Mutational analysis of a minibinder against SUS1

The target is the transcription and mRNA export factor SUS1 from Mucorales.

Target sequence: MSDAEKMQTSVSRLFVESGEKDRLLQLLRARLSDSGWTDSLDAYSRDVIKSKNLEDVSFEDLIKEIGDHGRSTVSETIKKDLLESIKKFLDEHLD

Starting binder sequence: MDEEFEMYKYLLLYLIRHEEEQIIIEGLIEPLASVVSSGSSRRRRRRRRKIKKLIKKLEKKTEERLEEARKIFERIKRRRKRRRRRR

The two are predicted to dock like this:
Amino acid sequence: MSDAEKMQTSVSRLFVESGEKDRLLQLLRARLSDSGWTDSLDAYSRDVIKSKNLEDVSFEDLIKEIGDHGRSTVSETIKKDLLESIKKFLDEHLD
Amino acid sequence: MDEEFEMYKYLLLYLIRHEEEQIIIEGLIEPLASVVSSGSSRRRRRRRRKIKKLIKKLEKKTEERLEEARKIFERIKRRRKRRRRRR
């Protein structure tokens, strides 16, 4: 195993084992909630379910419709903040 | 009646959690590739392959969570069908 491969494997383990993955999820969740995204997606999802005859809807179709909406409504500021948080973590643990 | 409302709450929680994880996973691809992409193109391709494998492992875990949401969805459909037959 090359030194570069050892470094990549270490970073992946550190990302999970340090709790950084969980911390990023909590941070993202807080920012999405503060932006109103979580409440908006919840309301959208309830409307989709209410407007459909669930007997005629596959689970996959439901997930695609809700997911497409959820991903398209994430603010660019949140995406940028997430990217910077990931870069900061990597910079702190890679020299 | 209250039980069906609780099932909707869990369904929506799982769906929203799934989307949050997808946002994280999609946000990881480029930064990881960028930070560890220095070096030859051969080394970069190998690193991208390892990052894809990590992302796929994370996606498999979120797919398991999504399967729990599917079970809840199907229970809701079965409860509605039974209520219509009885009433």

All structures and effects on binding come from prediction, so they are presumably reasonable estimates but are not measurements.

The first candidate, E26Q, is computed to be unfavorable relative to the starting design, which remains the incumbent. Binder Glu26, in the first helix, only grazes target Arg71, yet the variant has no reliable pose. Neutralizing the glutamate may remove a useful attraction to that arginine.

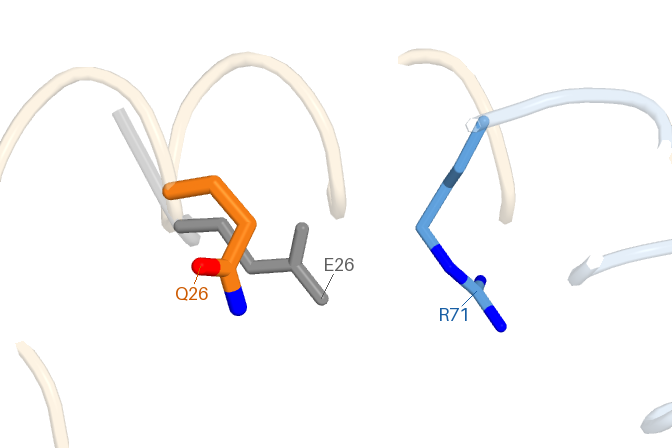
E26Q beside target Arg71, with the old side chain in gray, the new one in orange and target residues in blue. Here and below, any dashes link polar atoms that lie close in one sampled model; the description keeps to bonds found in a majority of the models.

L32K is predicted to diminish binding and is dropped. Leu32, in the binder's first helix, rests against target Leu90, whereas the lysine variant cannot be placed with confidence. A charged group is probably a poor partner for this hydrophobic surface.

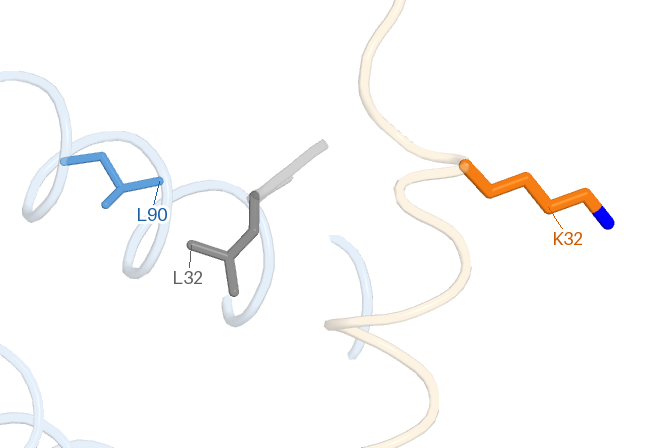
L32K near target Leu90, with the variant overlaid on the earlier pose.

V36I leaves the score essentially unchanged and is not kept. Position 36 lies in a binder loop, where neither valine nor isoleucine makes lasting contact with the target.

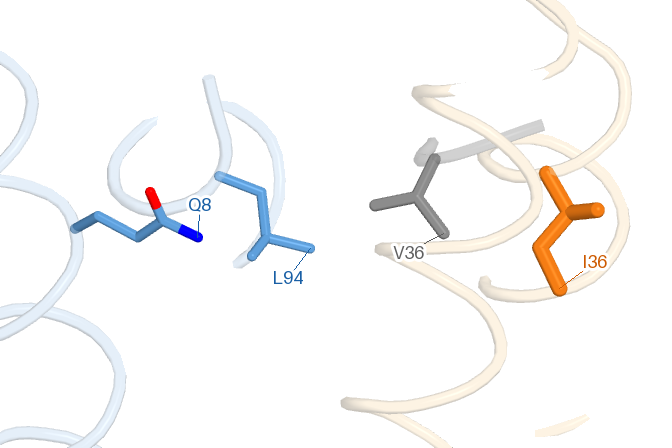
V36I with target Gln8 and Leu94.

R70Y is predicted to destabilize the complex severely and is rejected. Arg70, in the binder's second helix, lies against target Phe59 and forms a salt bridge with target Glu60. Tyrosine cannot supply that charge pair, which may explain why no dependable pose emerges.

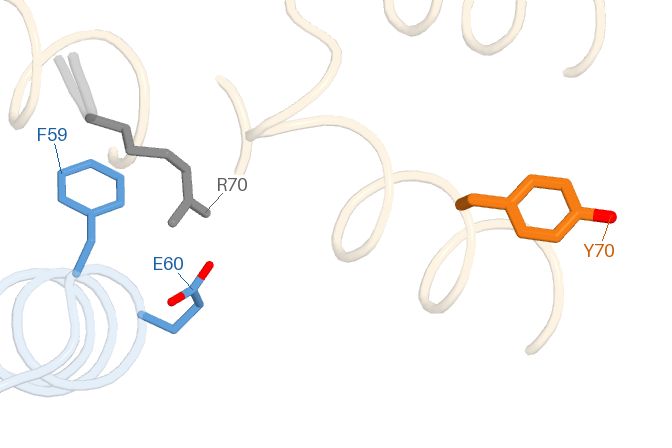
R70Y near target Phe59 and Glu60, with the variant overlaid on the earlier pose.

The E20Y+L58V candidate is expected to be a much weaker binder and is discarded. In the incumbent, binder Glu20 contacts target Trp37 and pairs with target Arg29, while binder Leu58 lies against target Lys21. The variant's pose is uncertain, and either the lost charge or the shorter side chain at 58 could be responsible.

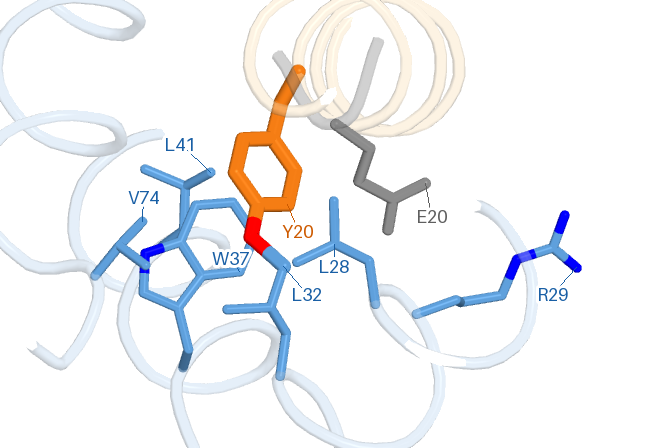
E20Y among target Leu28, Arg29, Leu32, Trp37, Leu41 and Val74.

K50A is computed to be favorable and becomes the incumbent. Lys50, in the binder's second helix, only brushes target Gln8, whereas alanine packs against both Gln8 and Leu94 of the target. Binder Arg47 also gains a salt bridge with target Asp91, suggesting that the smaller side chain lets the helix settle closer.

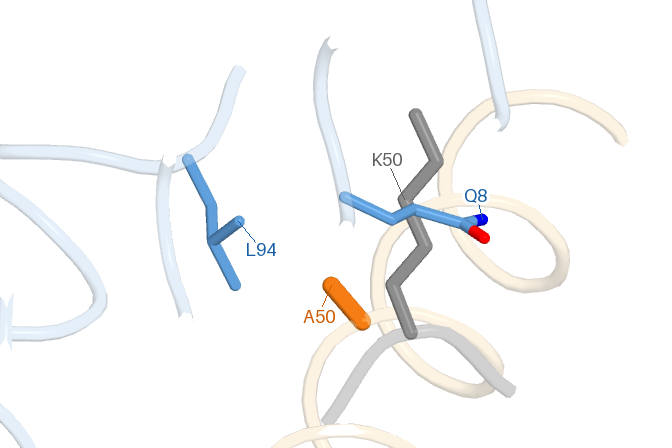
K50A with target Gln8 and Leu94, with the old binder overlaid on the new pose.

L11F+L66P is far inferior by the score and is not retained. Binder Leu11 has only marginal contact with target Ile49, but binder Leu66 packs against target Phe59 and Ile63. The variant lacks a reliable pose. Proline plausibly disrupts the second helix, although its effect cannot be separated from that of the phenylalanine.

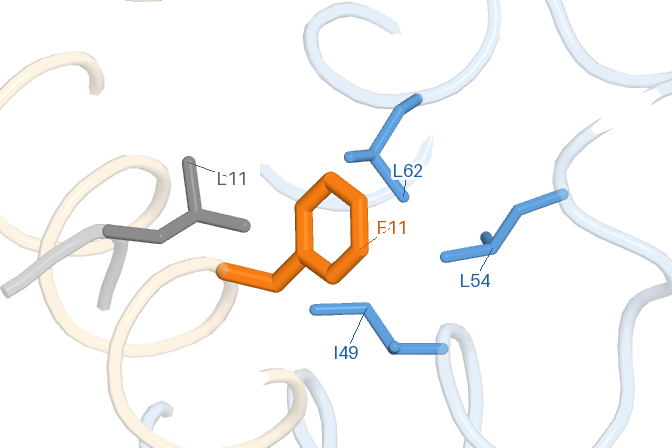
L11F near target Ile49, Leu54 and Leu62, with the variant overlaid on the earlier pose.

K77Q is predicted to have little effect on binding, so the incumbent stands. Binder Lys77 contacts target Leu54 and hydrogen-bonds to the backbone of target Val57. Glutamine bonds to the backbone of both, and binder Lys81 gains contact with target Glu55. A neutral hydrogen-bond donor appears sufficient here.

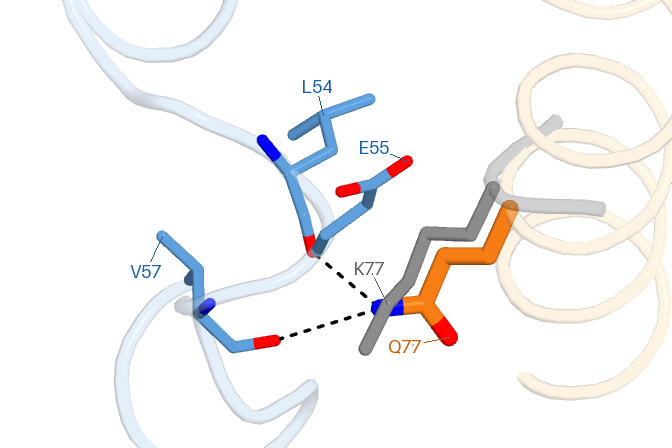
K77Q with target Leu54, Glu55 and Val57.

I16W is expected to give a weaker binder and is set aside. Ile16, in the binder's first helix, touches target Asp42, and tryptophan also reaches target Leu41. Elsewhere, binder Pro31 and Arg47 gain contacts with target Lys87 and Asp95, respectively, but binder Lys61 approaches the like-charged target Lys21. That repulsion may contribute, though the contacts do not clearly explain the loss.

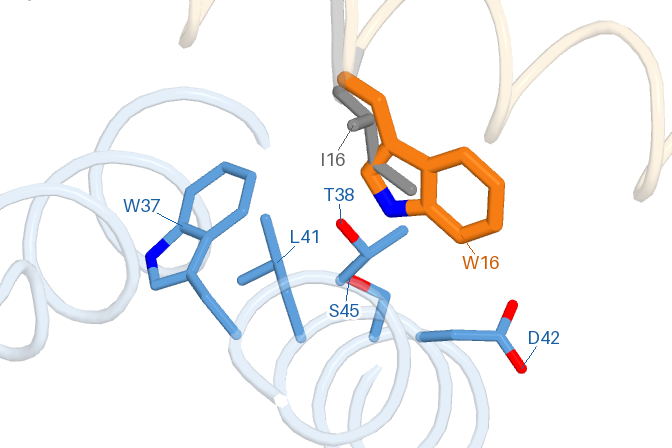
I16W among target Trp37, Thr38, Leu41, Asp42 and Ser45.

L58G is computed to be strongly unfavorable and is rejected. In the incumbent, binder Leu58 packs against target Phe15 and Lys21, while the glycine variant has no trustworthy pose. Glycine removes this packing and tends to loosen a helix, and both effects may matter.

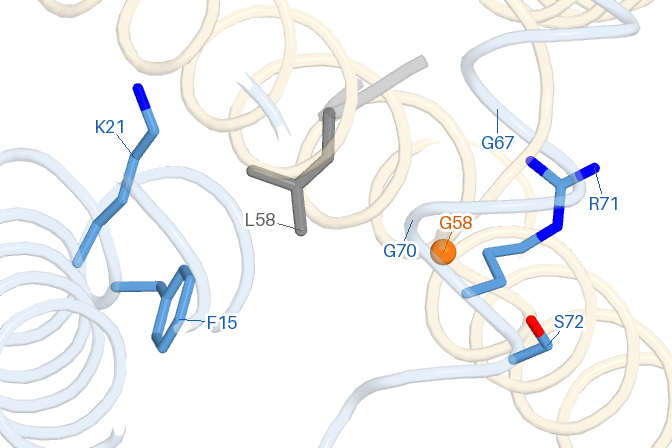
L58G with target Phe15, Lys21, Gly67, Gly70, Arg71 and Ser72, with the variant overlaid on the earlier pose.

E30V is about equal to the incumbent by the score and is not adopted. Both glutamate and valine at this first-helix position rest on target Leu83, so the contact seems not to depend on charge.

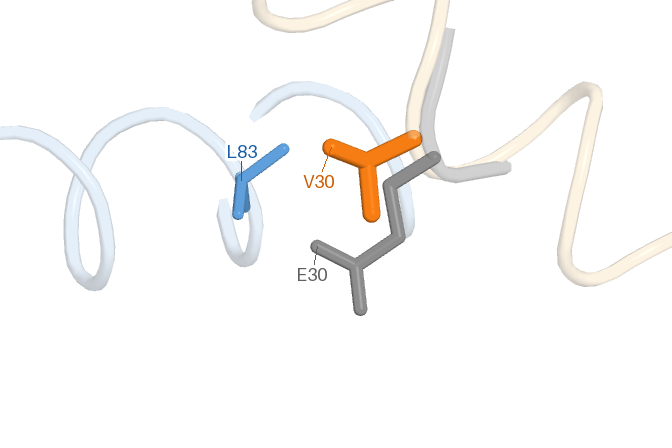
E30V beside target Leu83.

R70L is predicted to diminish binding sharply and is dropped. Binder Arg70 contacts target Phe59 in the incumbent, and the leucine variant cannot be positioned reliably. With the tyrosine result, this suggests that hydrophobic bulk cannot replace a long, positive side chain near target Glu60.

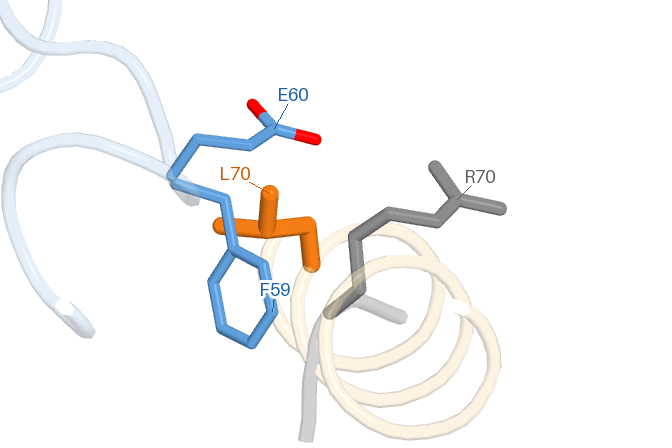
R70L near target Phe59 and Glu60, with the variant overlaid on the earlier pose.

E20K+I23V is predicted to destabilize the complex greatly and is discarded. The first mutation reverses the charge that pairs with target Arg29. The second shortens a side chain nestled among target Leu28, Leu32, Trp37 and Val74. Either could account for the absence of a well-defined pose.

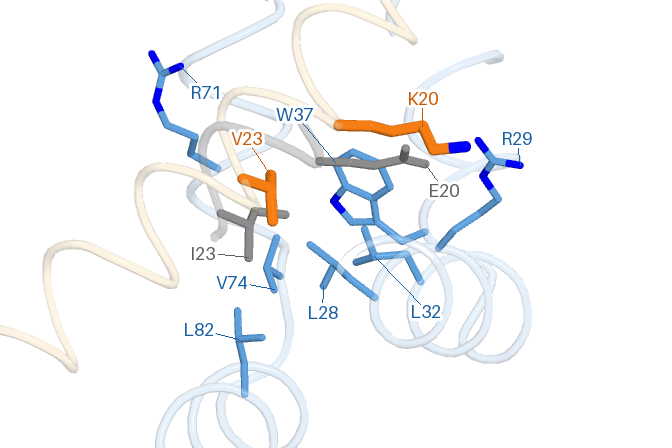
E20K+I23V among target Leu28, Arg29, Leu32, Trp37, Arg71, Val74 and Leu82.

Y8E+G27L is expected to be a stronger binder, and both mutations enter the incumbent. Binder Glu8 keeps the tyrosine's contact with target Ile49. Binder Gly27 hardly reaches target Leu83 and Ile86, whereas leucine packs against target Lys79, Leu82 and Ile86. Binder Leu12 and Lys81 also gain contacts with target Ile49 and Glu55, respectively. Filling the hydrophobic space at 27 is a plausible cause, but neither mutation is tested alone.

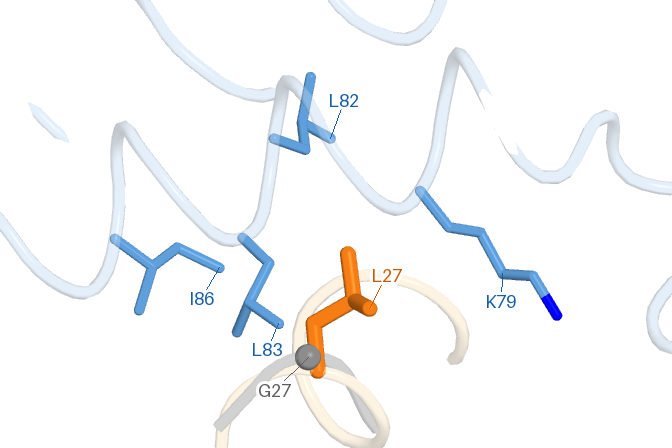
G27L among target Lys79, Leu82, Leu83 and Ile86.

K53E is computed to be neutral and is not carried forward. Either side chain at this second-helix position merely skims target Ser12. Binder Lys57 loses contact with target Val16, at no evident cost.

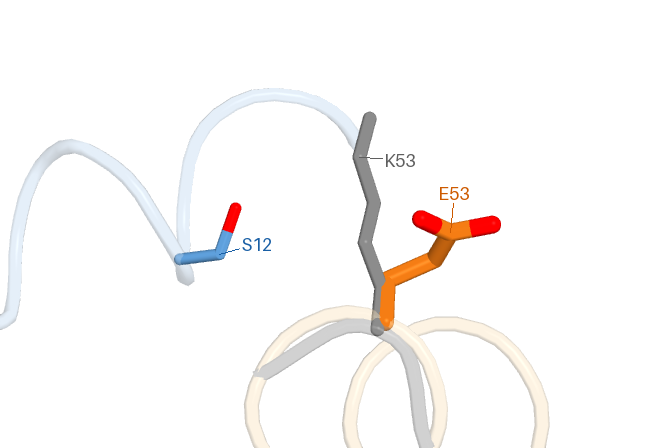
K53E beside target Ser12.

L15F+E20F is much inferior by the score and is rejected. Binder Leu15 packs against target Phe59 and Ile63, but its replacement holds no steady contact. Binder Phe20 still touches target Trp37 but loses the salt bridge to target Arg29. Binder Ile16 and Glu21 also lose contacts, while binder Arg46 newly meets target Met7. The first helix appears to sit less well, though the blame cannot be assigned to one mutation.

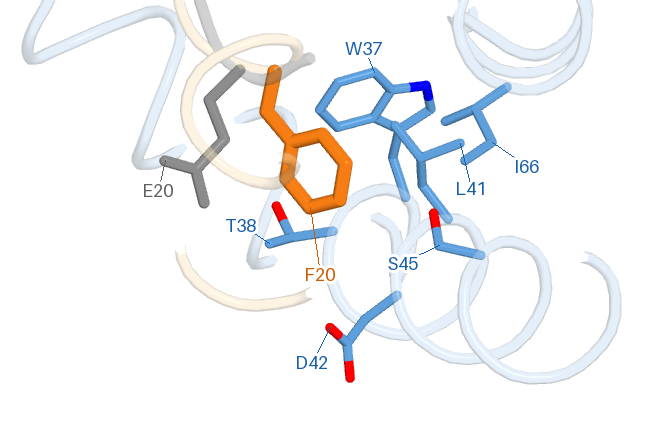
E20F with target Trp37, Thr38, Leu41, Asp42, Ser45 and Ile66, with the old binder overlaid on the new pose.

L12V is predicted to boost binding and joins the incumbent. Binder Leu12 contacts target Ser45, Arg46 and Ile49, and valine exchanges the last of these for target Asp42. Binder Leu11 now packs against target Ile49, and binder Leu15 shifts from target Phe59 to Leu62, although binder Lys57 loses target Val16. The shorter side chain may allow the first helix to seat more snugly.

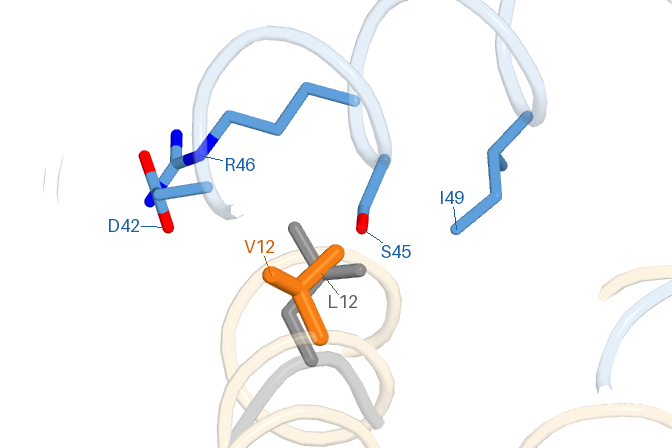
L12V among target Asp42, Ser45, Arg46 and Ile49.

K53E, applied to this new incumbent, is predicted to leave the complex about as stable as before and is not kept. Contact with target Ser12 stays marginal. Binder Glu8 gains a salt bridge with target Lys50 while binder Ile51 loses target Leu94, changes that may offset each other.

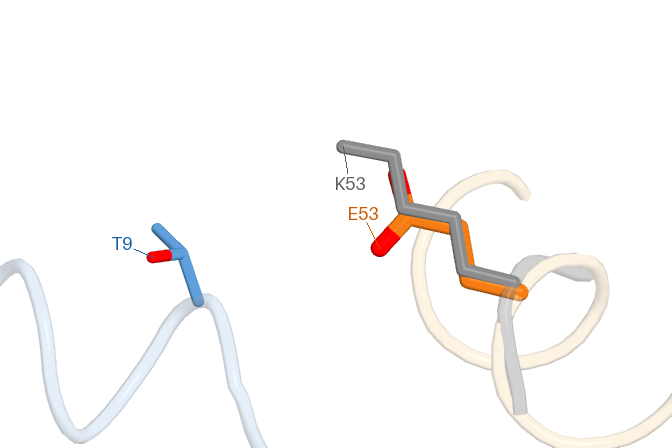
K53E with target Thr9.

K57P is computed to be unfavorable, and the incumbent is retained. Binder Lys57 packs against target Ser12, whereas proline only grazes target Lys21. Binder Glu21, Leu27 and Glu30 lose contacts with target Leu25, Ile86 and Leu83, respectively, and binder Arg65 approaches the like-charged target Arg29. These scattered changes are consistent with proline distorting the second helix.

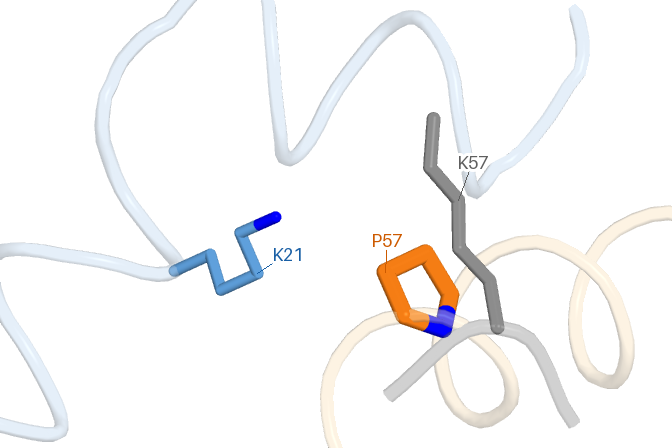
K57P near target Lys21, with the old binder overlaid on the new pose.

The best design overall carries Y8E+L12V+G27L+K50A. It is far superior to the starting design by the score, and its interface is predicted with confidence.

Final binder sequence: MDEEFEMEKYLVLYLIRHEEEQIIIELLIEPLASVVSSGSSRRRRRRRRAIKKLIKKLEKKTEERLEEARKIFERIKRRRKRRRRRR

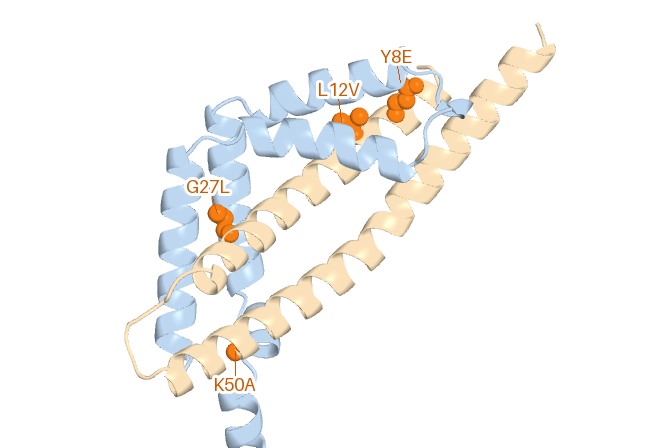
The final complex, with the target in pale blue, the binder in pale orange and side chains that differ from the start as orange spheres.

The predictions favor a binder whose two helices cover the target's hydrophobic patches with aliphatic side chains of suitable size. On the first helix, binder Leu15 meets target Leu62 and Ile63, binder Ile23 and Ile24 meet target Leu28, and binder Leu27 reaches target Leu82 and Ile86. On the second, binder Leu58 covers target Phe15, while binder Leu66 and Phe73 flank target Phe59. Smaller residues are preferred at binder positions 12 and 50, as valine and alanine, and position 32 favors leucine over lysine.

Charge pairs complete the modelled interface. Binder Glu19 and Glu26 pair with target Arg71, binder Glu20 with target Arg29, binder Arg47 with target Asp91, and binder Arg70 with target Glu60. Single mutations support keeping Glu26 and Arg70. Every candidate that replaces Glu20 fares much worse, though each carries a second mutation. Binder positions 30, 36, 53 and 77 tolerate the substitutions tried. The predictions disfavor proline within the second helix, glycine at 58, tryptophan at 16, and the exchange of charged interface partners for hydrophobic bulk.